The target is an acyltransferase from Pseudomonadota.

Target sequence: MVIAGNGLLQIGDGTTINEGCRISAFHDVRIGAGCLFAPGVSVLDIDHRFDARDVPIKDQGYRTAPVVIGDEVWLGANAVVVRGVRIGRGAIVGANSVVTRDVPDYAIVGGVPARLLRMRPE

Starting minibinder sequence: EITLKRIGGRKYIQLPSYLVPDRSSGDSVDLEAELDENDTLIIRNNPYGLDMSSKVIRKIKELLRQ

Here is the predicted structure of the unmutated complex.
Amino acid sequence: MVIAGNGLLQIGDGTTINEGCRISAFHDVRIGAGCLFAPGVSVLDIDHRFDARDVPIKDQGYRTAPVVIGDEVWLGANAVVVRGVRIGRGAIVGANSVVTRDVPDYAIVGGVPARLLRMRPE
Amino acid sequence: EITLKRIGGRKYIQLPSYLVPDRSSGDSVDLEAELDENDTLIIRNNPYGLDMSSKVIRKIKELLRQ
């Protein structure tokens, strides 16, 4: 892991995090119980600002927004979750997906950017 | 390696630098950590570059239960 912030990180009981996962918690990252993180998952609650074209990106500061991952979520290998995303209970994120928008409970999403593929059967 | 510190009634987990690469420090870092009643791991502090694999998490939880 490269960077973790000064914020709050919560990891619920029974959650399994495989090797190579990176979690940045500059603001808040809350991870529920019973989740499965496949290898190489990244969770980022921070971005560089980039609004000014005449200032190097590294000098424009940051934005943060919380990430909330519900209970019993499965994040596929090398998935990326970006700042401000809420992933609902029981959702599945396909391998190599980049989640840029909220994911409903029990949804299966995938792709770059991730899109709804279908809902888990009842 | 990974050790428990108790300071002012709070528990801190000391991580060796290889688990927390920090170019501004280079020293080990202390994580203020606790387990709540539901065994949720709660981490507050000033760390950079955490290895959050289940092996590391399991060791942290083991220490917090002491």

Every structure and outcome here is computed, and none has been measured.

The first trial makes Y48K in a binder loop, where the tyrosine rests against target I3 and F26. Is this mutation predicted to enhance binding? No, it is predicted to reduce it, so the starting design remains the parent, the best design so far. The variant has no reliable placement on the target, perhaps because a charged lysine is a poor substitute for a ring beside nonpolar residues.

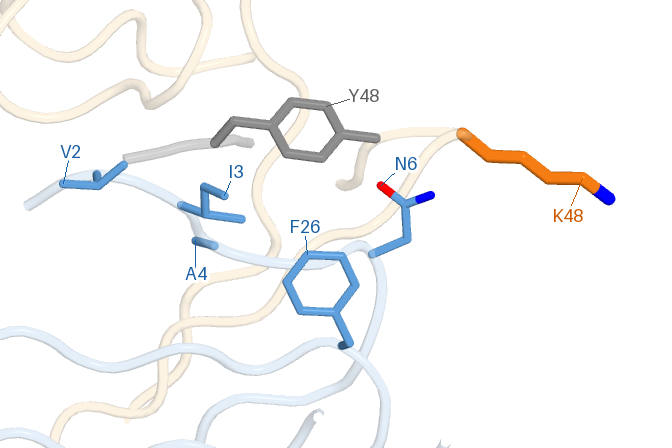
Y48K laid onto the parent's pose near target I3 and F26, with the old side chain gray, the new one orange and target residues blue. Throughout, dashed lines are the polar contacts of just the one model drawn; the text goes by what most predictions agree on, which may be fewer bonds.

Binder D39, on strand 4, lies against the like-charged target D13, while loop residue N45 grazes target G5, N6 and G7. True or false: D39Q with N45E strengthens predicted binding? False; it is essentially unchanged, and neither mutation is kept. Q39 still touches D13, and E45 forms a backbone hydrogen bond with G7, but neither that bond nor the charge relief yields a net gain.

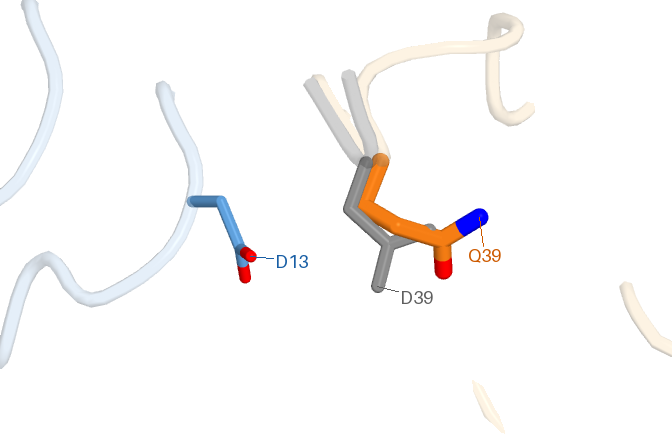
D39Q beside target D13.

Binder R44, on strand 4, leans on target L8; loop residue S53 brushes target I17, N18 and E19; and helix residue K55 has no lasting contact. If R44Q, S53N and K55R are introduced, is binding predicted to drop? No, it is predicted to rise, and this becomes the parent. Q44 still meets L8, while N53 and R55 hold no steady contact. The binder shifts, losing Y48's packing on target F26, as well as I57's packing and one S54 hydrogen bond with target I17. These contacts do not explain the gain.

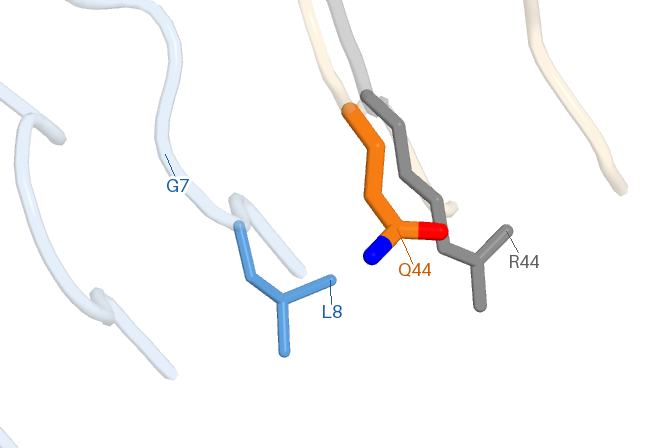
R44Q near target G7 and L8.

How would you categorise D39V with Y48F, which replace the aspartate against target D13 and a tyrosine now only skimming target I3 and A4? Affinity-reducing, in the prediction. No dependable pose emerges, and the blame cannot be assigned to either mutation alone.

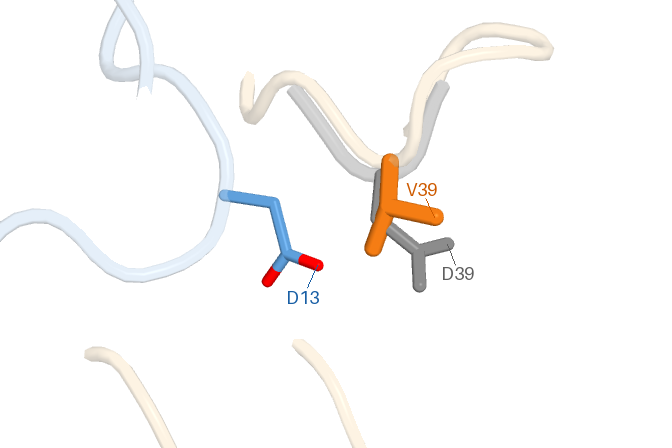
D39V beside target D13.

Binder L50, on strand 5, shares a backbone hydrogen bond with target I3. Does L50F raise, lower or preserve predicted binding? It lowers it. F50 keeps the bond and adds packing against I3, so the contacts leave the loss unexplained.

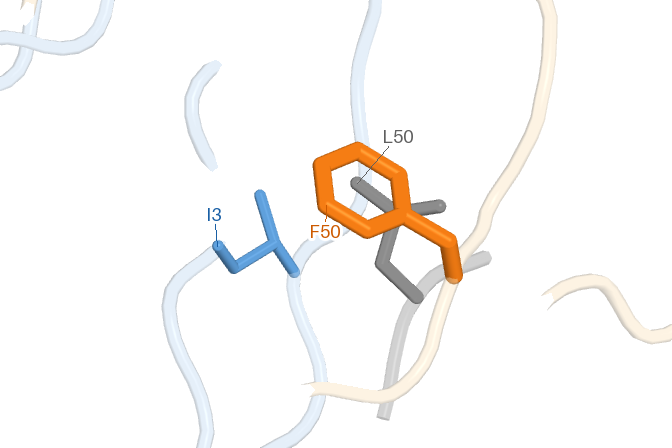
L50F beside target I3.

Binder loop residue N46 lightly touches target I3, G5 and N6. In which direction, if any, does N46I move predicted binding? Downward. The isoleucine packs against target I3 and L9, and binder L50 gains contact with I3 too. Despite the extra nonpolar contact, this position may prefer a polar side chain.

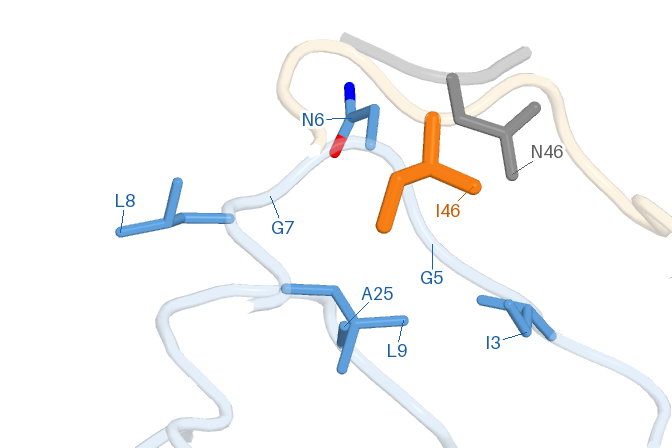
N46I among target I3, G5, N6, L9 and A25.

Is L50W, at the leucine whose backbone pairs with target I3, expected to enhance binding? No, predicted binding falls, and the binder's position becomes uncertain. With phenylalanine also unfavorable, a large aromatic group seems a poor fit here.

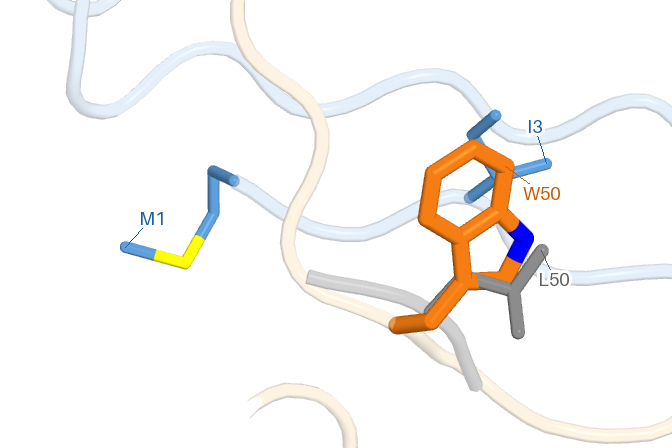
L50W near target M1 and I3.

Binder T40, on strand 4, sits against target Q10 and G12. True or false: T40W strengthens modelled binding? False; it gets far weaker, and no convincing pose is found. Threonine suits a strand and can lie close to a glycine, whereas tryptophan probably needs more room than this spot offers.

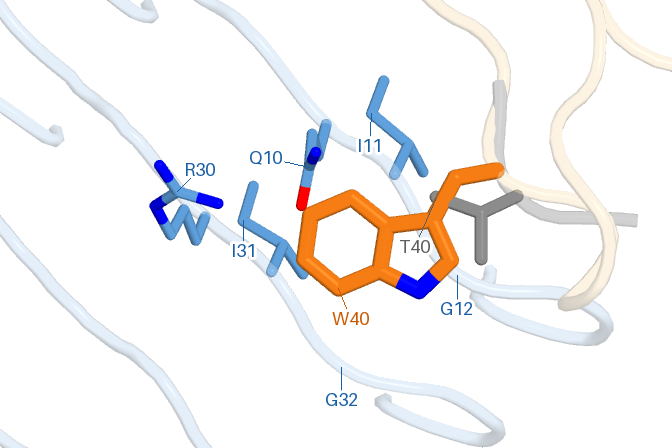
T40W laid onto the parent's pose near target Q10, I11 and G12.

Binder loop residue P21 has no stable contact, and N46 only grazes target I3, G5 and N6. With P21V and N46T introduced, is binding predicted to drop? No, it is predicted to rise, and both mutations are carried forward. V21 lies against target R22, while T46 touches target L9 and hydrogen-bonds to the backbone of target A25. The pose shifts, pairing binder N45 with the backbone of target G7 and bringing Y48 onto target S24 and I46. Either mutation could be responsible.

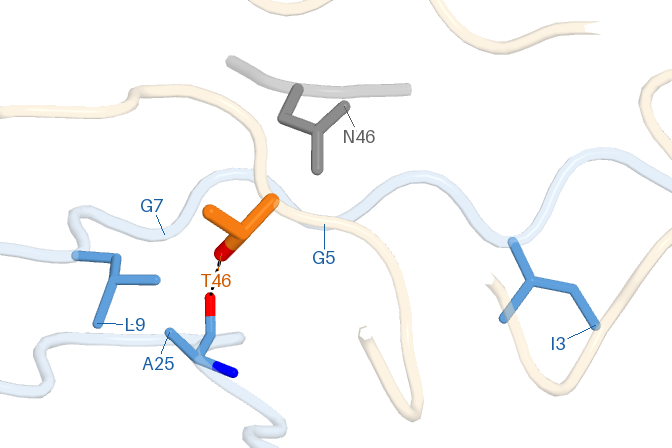
N46T near target G7, L9 and A25.

Binder S24, in a loop, makes no persistent contact, while the backbone of G49, on strand 5, hydrogen-bonds to the target's own S24. Is S24V with G49Y affinity-enhancing, affinity-reducing or affinity-neutral? Neutral, as computed, so the parent stays. V24 remains unengaged, and Y49 covers target S24, F26 and L44. Binder P47 gains target F26 and T46 bonds to target G7, but T46 and Y48 lose packing, so gains and losses may cancel.

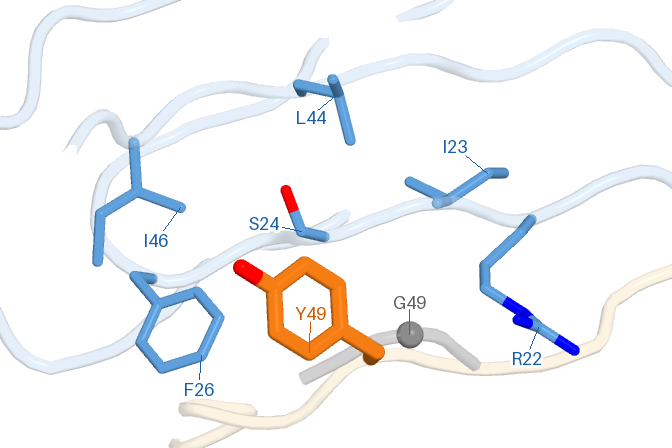
G49Y near target S24, F26 and L44.

Binder T46 touches target L9 and bonds to target A25. Does reverting it, T46N, raise, lower or preserve predicted binding? It preserves it, and the parent keeps threonine. N46 pairs with the backbone of target G7, while binder Y48 loses its packing and G49 its hydrogen bond. Threonine thus seems dispensable, which suggests that P21V mattered more in the earlier pair.

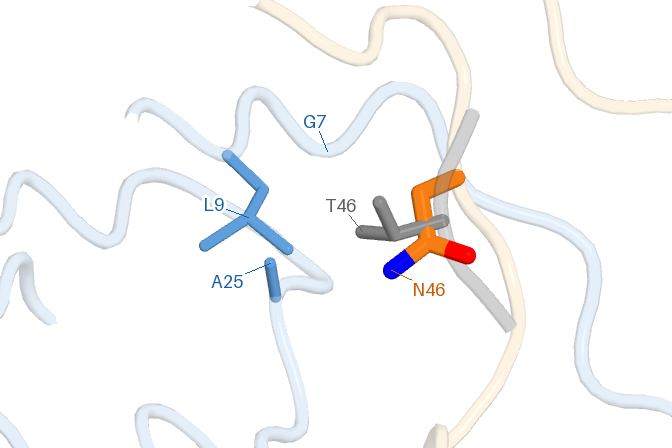
T46N near target G7, L9 and A25.

On binder strand 4, L41 pairs with the backbone of target I11 and I42 rests on target Q10; loop residue N53 now touches and hydrogen-bonds to target E19. Which way, if any, do L41Y, I42T and N53L together move predicted binding? Sharply downward, with no trustworthy pose. Leucine cannot make asparagine's side-chain hydrogen bonds, tyrosine may crowd the strand, and threonine offers less nonpolar surface, but this trial cannot separate those effects.

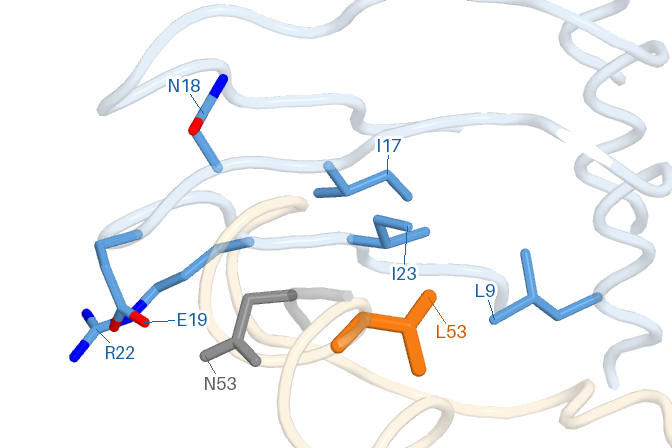
N53L laid onto the parent's pose near target I17, N18 and E19.

Does G49A, at the glycine whose backbone bonds to target S24, enhance predicted binding? Yes, it does, and the variant becomes the parent. A49 nestles against target R22 and S24, although binder T46 loses target L9 and Y48 loses target S24 and I46. A methyl group may steady the strand while adding little bulk; the much larger tyrosine, tried alongside S24V, brought no gain.

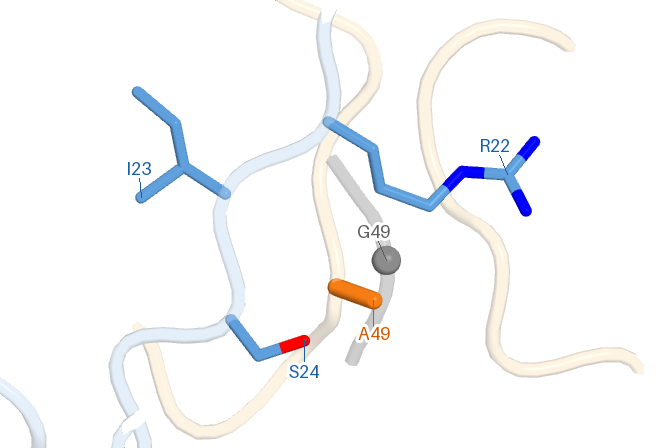
G49A beside target R22, I23 and S24.

Binder I43, on strand 4, meets target L9 through both a backbone hydrogen bond and packing. True or false: I43L strengthens predicted binding? True, it improves, and the parent takes on the leucine. L43 keeps both interactions, and binder Q44 regains target L8, while A49's packing and a backbone bond between T46 and target G7 disappear. Leucine branches farther from the backbone than isoleucine, which may let it fit L9 more comfortably.

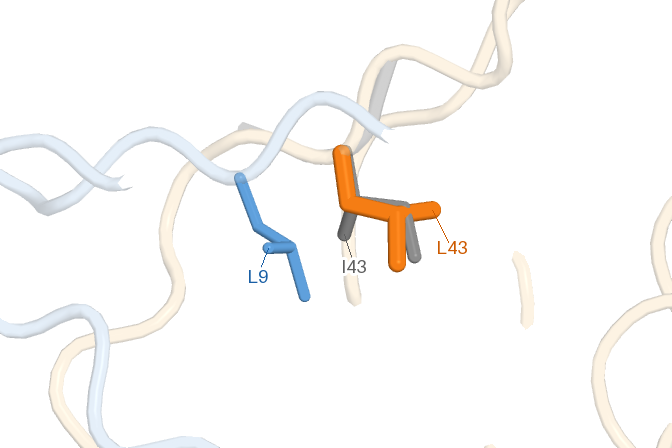
I43L beside target L9.

Suppose L43V now shortens the leucine that packs and pairs with target L9. Is binding predicted to drop? Yes, and steeply. V43 retains the backbone bond but no longer packs against L9. Binder Q44 loses target L8, T46 trades a bond to target N6 for bonds to G7, and A49 regains target S24. Valine is probably too short to make the contact that both isoleucine and leucine achieve.

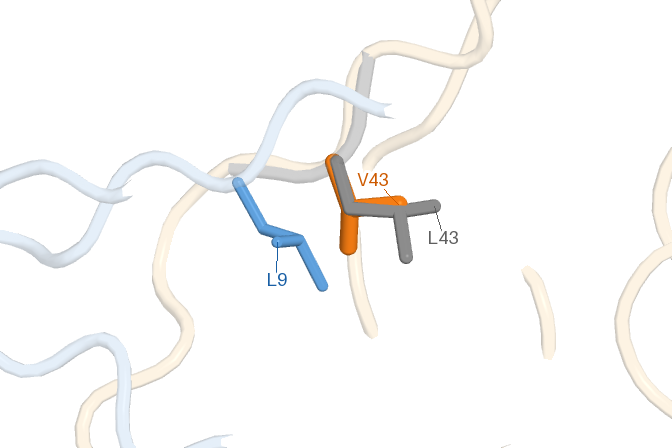
L43V beside target L9.

Binder V21 rests on target R22, and L43 on target L9. How would you categorise V21T combined with L43V? Strongly affinity-reducing, by prediction. T21 keeps its packing and adds a hydrogen bond to R22, but V43 again loses its packing on L9, and binder Q44 and T46 lose contacts with target L8. Since L43V alone is so costly, it probably accounts for this result, and T21 does not rescue it.

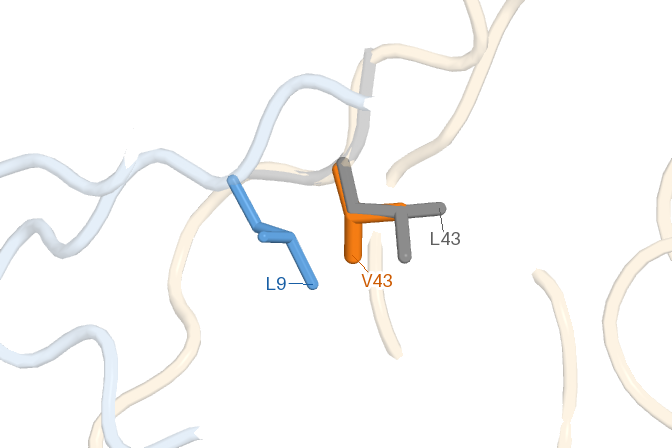
L43V, made together with V21T, beside target L9.

Binder S54, in the helix, hydrogen-bonds to the backbone of target I17 through both its own backbone and its hydroxyl. In which direction, if any, does S54M move predicted binding? Downward. M54 keeps the backbone pairing and lies against target T16 and I17, while binder T46 shifts from target N6 to G7. The added packing apparently cannot replace the hydroxyl's bond.

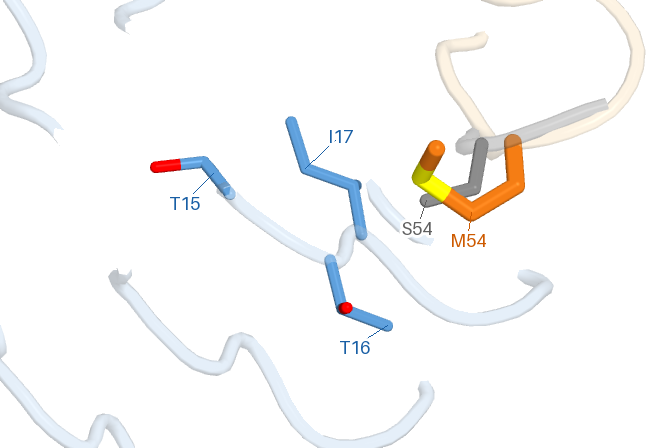
S54M near target T15, T16 and I17.

The best design overall carries P21V, I43L, R44Q, N46T, G49A, S53N and K55R. It is predicted to bind far better than the starting design, and its interface is modelled with confidence.

Final sequence: EITLKRIGGRKYIQLPSYLVVDRSSGDSVDLEAELDENDTLILQNTPYALDMNSRVIRKIKELLRQ

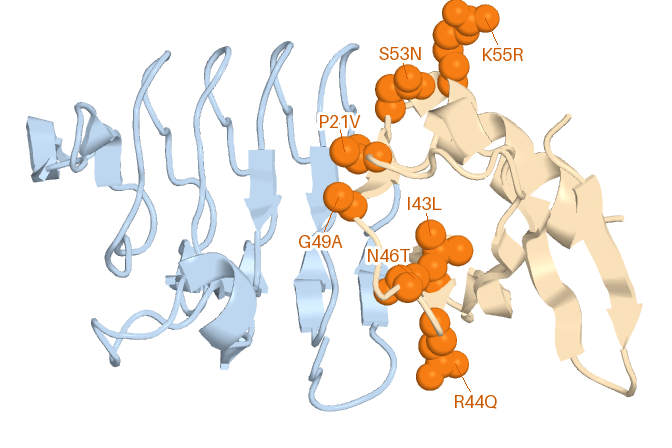
The final complex, with the target pale blue, the binder pale orange and side chains that differ from the start as orange spheres.

The predictions favor a binder that pairs its backbone with the target's: binder L41, L43, N45 and T46 with target I11, L9, G7 and N6, and binder L50, M52 and S54 with target I23, C21 and I17. Along this framework, the clearest preferences are leucine at 43 to reach target L9, alanine at 49, and serine at 54 to bond with target I17. Position 40 favors a compact side chain, and position 46 accepts polar threonine or asparagine.

Less directly tested support comes from binder V21 against target R22, N53 bonding to target E19, nonpolar M52 against target I23, and I57 against target I11 and I17. Salt bridges join binder D51 to target R22 and binder K61 to target D13.

The predictions argue against tryptophan at binder position 40, large aromatics at 50, valine at 43, isoleucine at 46, lysine at 48, methionine at 54, and the combination of L41Y, I42T and N53L. Against this target, they favor small adjustments of shape over added bulk.